# Fitting a minibinder to a GmrSD C-terminal domain

A binder at this site had to cover aromatic and aliphatic side chains interspersed with charges, amides and exposed backbone. Burying a greasy group is generally favorable, but a polar group stripped of water needs a new partner. The target was the GmrSD restriction endonucleases C-terminal domain-containing protein from Clostridium gasigenes, and the binder was an 84-residue, three-helix minibinder.

Target sequence: MNFKELNDLFRNKNKSPEITEANILAAGYSPETSNRKLYLLFNIWYEQFNFRPSFKENEPNIDHIFPQSALKKVKVKGDKGRSVQKYKVPEINQIGNCMLLTLNENQGAGKSDILPKDWFATKSKEYLEMHLIPQDKNLWEIDNYEEFIKERNKLIVNKVN

Starting binder: SVILKYLKKMKKLLDIPNPDGAVKALQSLIKEFKKENRKEVEKEIGKEFKKEVEKEVEKNMKIVLKYKREIAKYYFRKANGIDN

Predicted structure:
Amino acid sequence: MNFKELNDLFRNKNKSPEITEANILAAGYSPETSNRKLYLLFNIWYEQFNFRPSFKENEPNIDHIFPQSALKKVKVKGDKGRSVQKYKVPEINQIGNCMLLTLNENQGAGKSDILPKDWFATKSKEYLEMHLIPQDKNLWEIDNYEEFIKERNKLIVNKVN
Amino acid sequence: SVILKYLKKMKKLLDIPNPDGAVKALQSLIKEFKKENRKEVEKEIGKEFKKEVEKEVEKNMKIVLKYKREIAKYYFRKANGIDN
């Protein structure tokens, strides 16, 4: 089999279904399934990512862009008038709130509780583009979580198609 | 060539029905390719020409990573119950 024949086998992209926003919403952080769908998506998105053990000394970790601790503190008035969490586990763990970090970023730098407005403030444009981060800094505020997710989902859908 | 050898192996990988098994196989193939590609480029160009070696290694890597991306898309669709 020659190079042209292999190219023809892989080039049939117009017959393959588009990956939809609904498909990426199903691919959120899910440790009970070993993050299988999420790692598959990251293998499309992060070109040099090769799911374990491609970074033997700096194993990449999945992390929340908006920390779970911060999102759990956002409250709204429930049906019975008491304060309840606005965001549940599926909304916290959705792919739009996940990114790939190196081991050093996750453990040494202490990202796990840092808000995106503080984490991204010192990052280059290339870093933000690699992670598909909406660059409107207003979206990095906790109050704009839903708009951040909406914009990021658009970037992810475009990247993986 | 080393590229063609590994593209053929990646095509055969698509015969694996289980996405988890396929992802593990893909990871192993890419790791093996990185090693063999570097060795072959160093043999062809000469290890002392580090800048030229890295340029050719990266060029070859871009080719293989394009197909890695398509295989990852195939199994992502399959894991989500999407027809391929």

Each round applied mutations to the incumbent, the best design up to that point. All structures and binding effects here came from calculation, with none measured experimentally.

## Round 1: R69W and R77L

In binder helix 3, R69 lay against target I44 and hydrogen-bonded to the K159 backbone, while R77 bonded to the backbone of target P17. With tryptophan and leucine in their places, predicted affinity fell, and the starting design stayed. No reliable complex emerged. Losing the backbone bonds may have mattered, but the two mutations could not be judged separately.

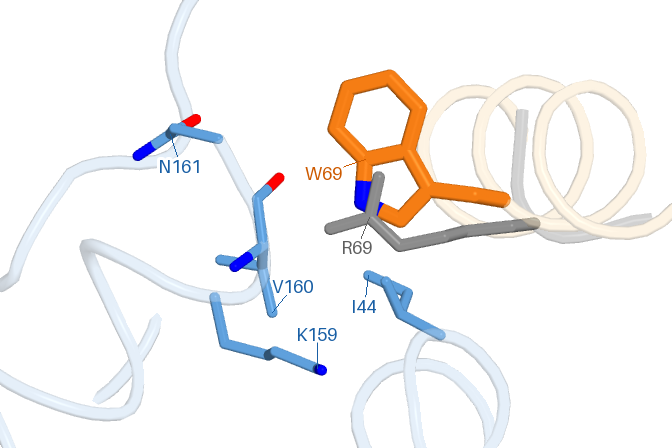
R69W near target I44, K159, V160 and N161, with the old side chain gray, the new one orange and target residues blue. Throughout, dashed lines are the polar contacts of just the one model drawn; the text goes by what most predictions agree on, which may be fewer bonds.

## Round 2: I63K, K73I and R77W

Binder I63 had no consistent partner, K73 touched target I44, and R77 held the target's P17 backbone. The triple mutation lowered predicted affinity and was discarded. Binder K63 remained unengaged, I73 still met target I44, and W77 kept the backbone bond while spreading over target P17, E18, I19 and N23. Elsewhere, binder Q27 lost its backbone bonds to target F51 and R52. The broader tryptophan contact apparently did not repay the combined costs.

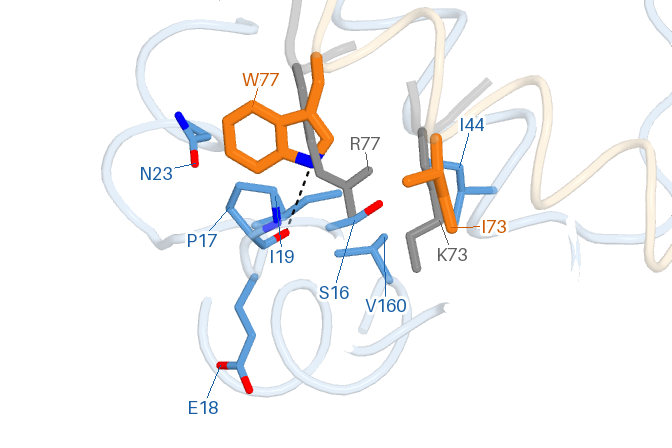
R77W and K73I beside target P17, E18, I19, N23 and I44.

## Round 3: Q27F

Q27, in binder helix 2, rested on target F51 and R52 and hydrogen-bonded to their backbone. Predicted affinity rose with phenylalanine there, making this the incumbent. F27 gave up those bonds without settling on a new partner, so the contacts did not explain the gain.

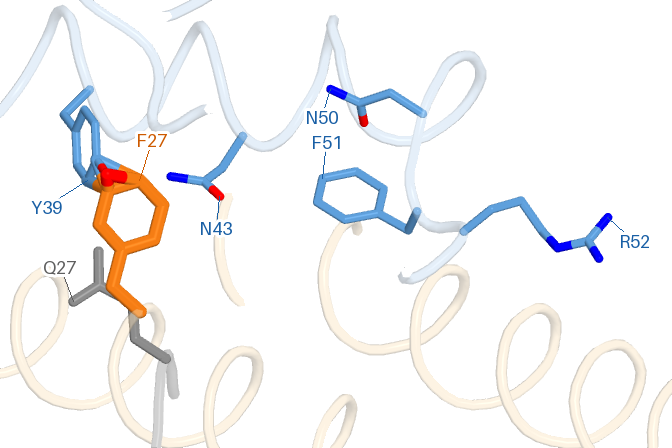
Q27F with target Y39, N43, N50, F51 and R52.

## Round 4: K11E and Y74R

K11, in binder helix 1, touched target M1 and L6. Binder Y74 leaned on target K13 and used its own backbone to bond with target N14. Mutating both brought predicted affinity down, and neither change was kept. E11 lay along target L6, L9 and F10 and formed a salt bridge with K13, whose backbone bonded to binder R74. Exposed ion pairs often earn little, perhaps too little here to replace the tyrosine's packing.

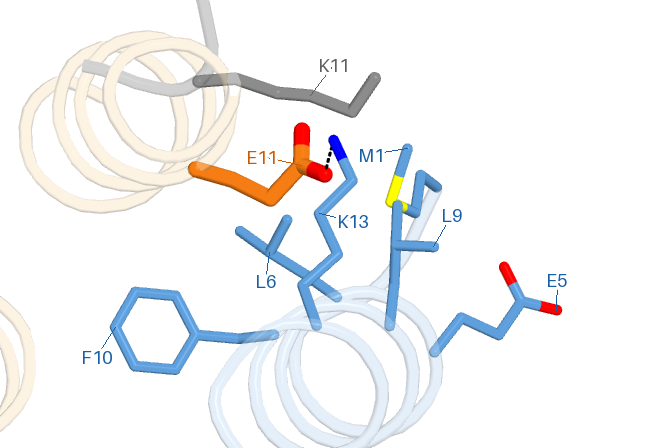
K11E among target M1, L6, L9, F10 and K13.

## Round 5: A72L, Y75W and F76S

On binder helix 3, A72 met target N43, Y75 met target L40, and F76 nestled among target I19, N23, A27, K37, L40, L41 and I44. Predicted affinity fell, leaving the incumbent in place. The binder shifted, with L72 reaching target N43 and I44, while W75 and S76 only grazed the surface. Emptying the phenylalanine's largely hydrophobic pocket was a likely cause, although the enlarged neighbors could have contributed.

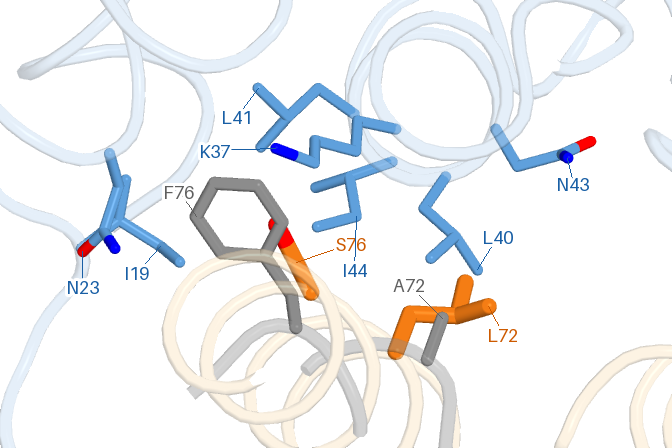
F76S and A72L facing target I19, L40, L41, N43 and I44.

## Round 6: I30D, E54A and L65Y

Binder I30 and E54 had no lasting contact in the incumbent, and L65 just brushed target E47. Together the mutations raised predicted affinity, and all three were carried forward. Y65, on helix 3, settled against the target loop at E47 and Q48, D30 skimmed target E47 and F49, and A54 stayed out of contact. Binder F27 also reached target E59 and P60. Better loop coverage plausibly helped, though no single mutation could claim the credit.

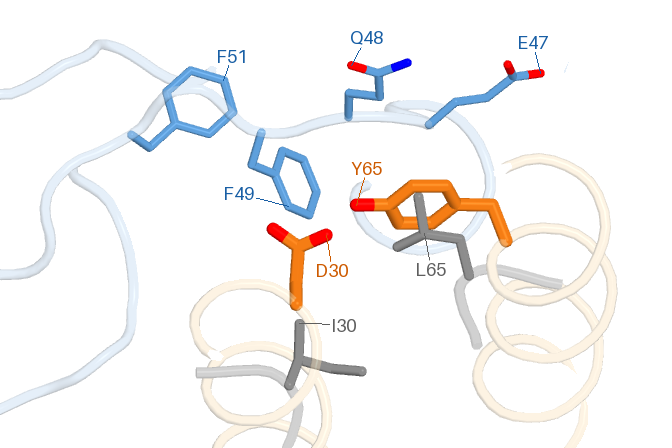
L65Y and I30D alongside target E47, Q48, F49 and F51.

## Round 7: F27L, K34L and F76W

Binder F27 now contacted target Y39, N43, E59 and P60. K34, on the same helix, touched target Q48 and F49 and bonded to the latter's backbone, while binder F76 occupied its pocket. Predicted affinity fell sharply and the set was dropped. The binder could not be placed with confidence. Tryptophan may have been too large for the pocket, but the leucines also removed an aromatic ring and a hydrogen-bond donor.

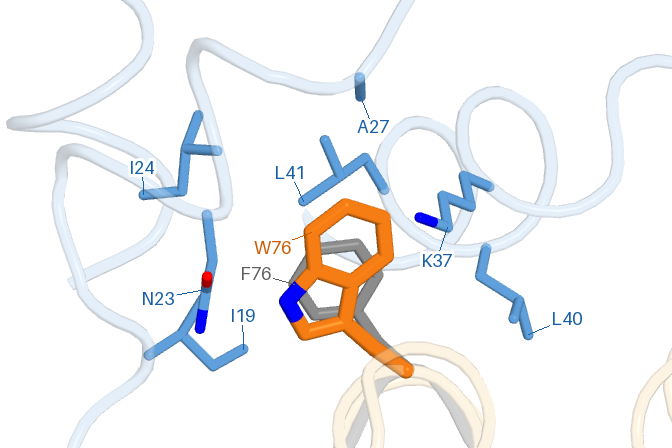
F76W amid target I19, N23, K37, L40 and L41.

## Round 8: E70H and N80T

Along binder helix 3, E70 hydrogen-bonded to target N14, and N80 touched target N23 and K37, bonding to the lysine. A steep fall in predicted affinity followed, so the incumbent stood. There was no trustworthy binding geometry to inspect. Shorter, β-branched threonine might have missed target K37 or weakened the helix end, but the histidine could equally have been responsible.

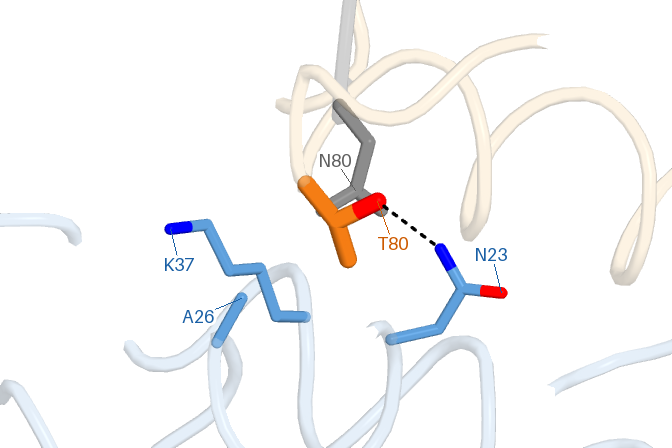
N80T next to target N23, A26 and K37.

## Round 9: A25K and E70M

Binder A25, in helix 2, had no regular contact, and E70 had its bond to target N14. This pair lifted predicted affinity and joined the incumbent. K25 found no partner, whereas M70 lay across target F10, R11 and N14, and binder L7 and M10 also closed onto F10. A more hydrophobic surround for that ring was a reasonable explanation, although an indirect contribution from K25 remained possible.

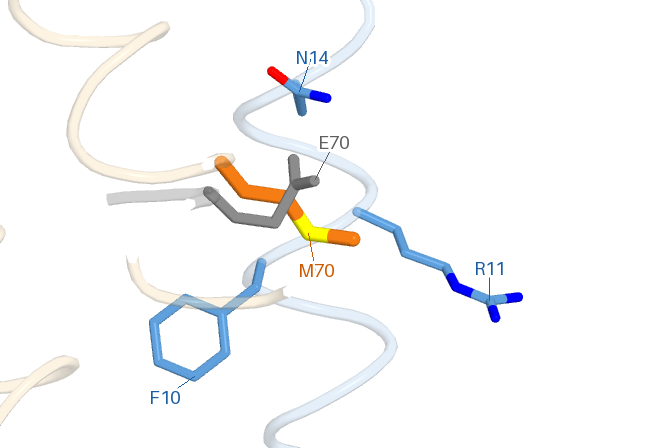
E70M beside target F10, R11 and N14.

## Round 10: K73L

Binder K73 ran along target I19 and I44 and hydrogen-bonded to the V160 backbone. With leucine, predicted affinity fell, and lysine was retained. L73 preserved the isoleucine contacts but could not make the bond, and binder R69 lost its bonds to the backbone of target I44 and K159. The position seemed to need a polar tip on its hydrocarbon stem, consistent with the earlier set containing K73I.

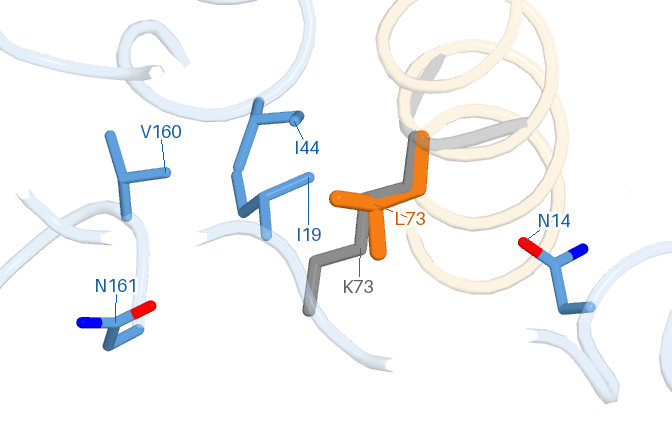
K73L with target I19, I44, V160 and N161.

## Round 11: K62Q and Y67M

In binder helix 3, K62 made only glancing contact with target E47, while Y67 sat against target F3, N7 and F10 and hydrogen-bonded to N7. The double mutant lost predicted affinity and was set aside. Q62 had no stable contact. M67 touched target L6 and F10 without the hydrogen bond, and binder L7 and M10 came off F10. Losing tyrosine's ring and hydroxyl was the likelier cause, though it was not isolated.

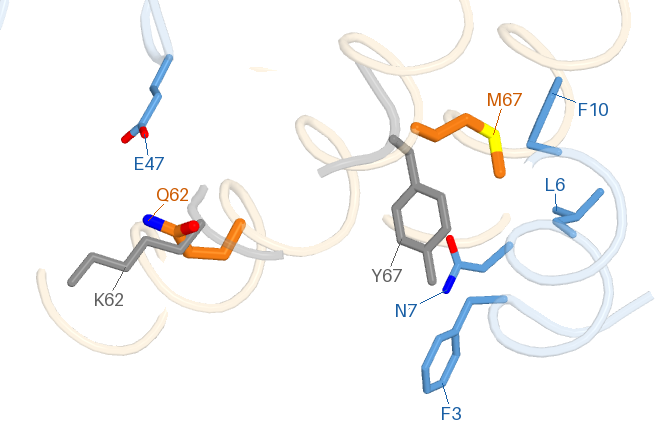
Y67M and K62Q near target F3, L6, N7, F10 and E47.

## Round 12: A79S

A79, late in binder helix 3, lightly touched target R36, K37 and L40. Serine added only a hydroxyl, yet predicted affinity plunged, and alanine stayed. S79 contacted target K37 and bonded to it through its own backbone, but binder K34, Y65 and R69 lost interactions with target F49, I44 and N161, respectively. Desolvating the hydroxyl or weakening the helix may have hurt, though the local contacts hardly explained so large a fall.

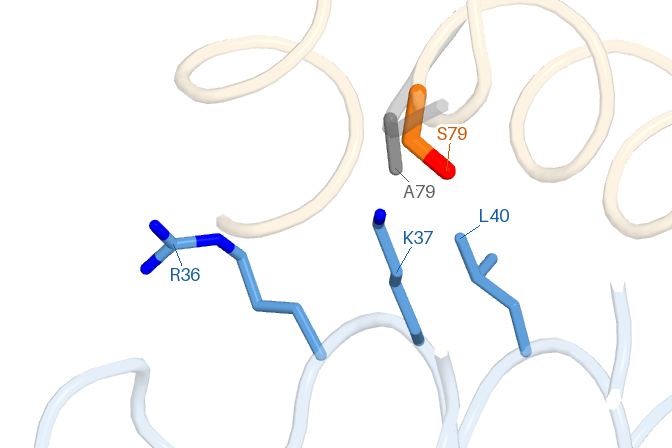
A79S opposite target R36, K37 and L40.

## Round 13: L7H, Y65A and F76Q

Binder L7 covered target F3, L6 and F10. Binder Y65 touched target I44, Y46 and E47 and bonded to the I44 backbone, and F76 still filled its pocket. Predicted affinity fell far below the incumbent's, and the mutations were abandoned. No dependable arrangement of the pair was found, probably because hydrophobic packing had been weakened in separate patches at once.

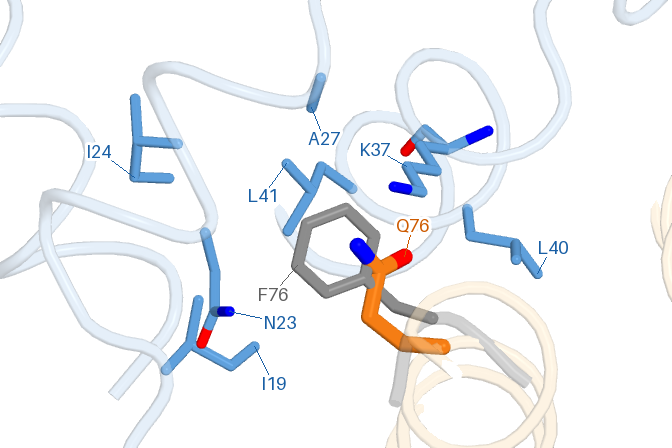
F76Q among target I19, N23, K37, L40 and L41.

## Round 14: L7Y and L14S

On binder helix 1, L7 lay over target F3, L6 and F10, and L14 over target F10 and K13. Replacing them reduced predicted affinity, so both leucines remained. Y7 bonded to the target's L6 backbone but left F3, and S14 retained only target F10. Binder K11 also lost target L6 and L9. The new bond apparently could not offset thinner nonpolar packing.

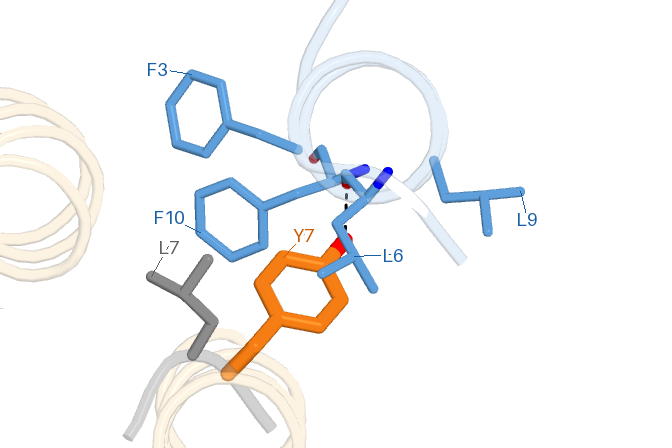
L7Y against target F3, L6, L9 and F10.

## Round 15: D20N, K34E and A79I

Binder D20 formed a salt bridge with target R36, K34 bonded to the target's F49 backbone, and A79 grazed target R36, K37 and L40. The fall in predicted affinity was large, and the incumbent held. N20 touched target R36 without the charge pair, E34 lost the backbone bond, and I79 pressed against target R36 and K37. Lost polar interactions and crowding at position 79 were both plausible causes.

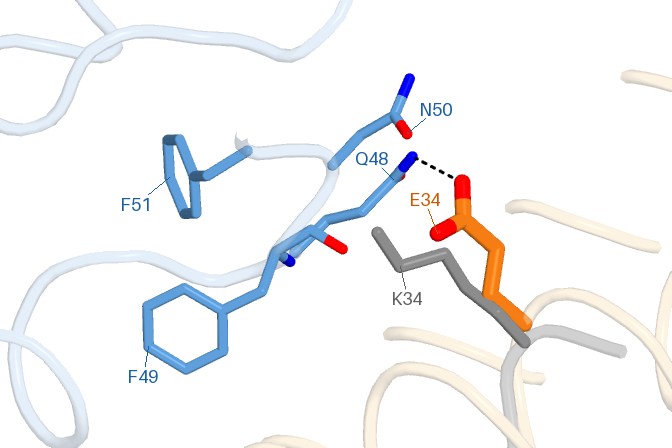
K34E beside target Q48, F49, N50 and F51.

## The final design

The best design was the one from round 9, carrying A25K, Q27F, I30D, E54A, L65Y and E70M. Its predicted affinity had risen far above that of the start, and its interface was modelled with confidence.

Final binder: SVILKYLKKMKKLLDIPNPDGAVKKLFSLDKEFKKENRKEVEKEIGKEFKKEVAKEVEKNMKIVYKYKRMIAKYYFRKANGIDN

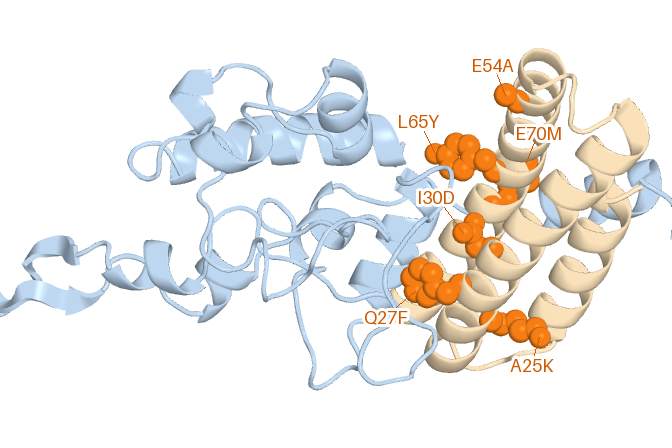
The final complex, with the target pale blue, the binder pale orange and side chains that differ from the start as orange spheres.

## What this target wanted from a binder

The predictions favored nonpolar cover for target F3, L6 and F10, supplied by binder L7, L14, M70 and Y67, with the tyrosine also bonding to target N7. They favored phenylalanine at binder position 76, between target I19, L40 and L41, and aromatic rings at binder positions 27 and 65, beside the target loops.

Around these patches, the preferred binder side chains were polar: D20 for target R36, N80 for target K37, and long hydrogen-bond donors at 34, 69, 73 and 77 for exposed target backbone. Position 79 did best as alanine.

The predictions argued against trading those donors for hydrophobes, making the helix 1 leucines polar, resizing F76, or adding bulk or polarity at 79. Only Q27F, K73L and A79S were tested alone, so the other preferences remained inferences from grouped mutations and modelled contacts.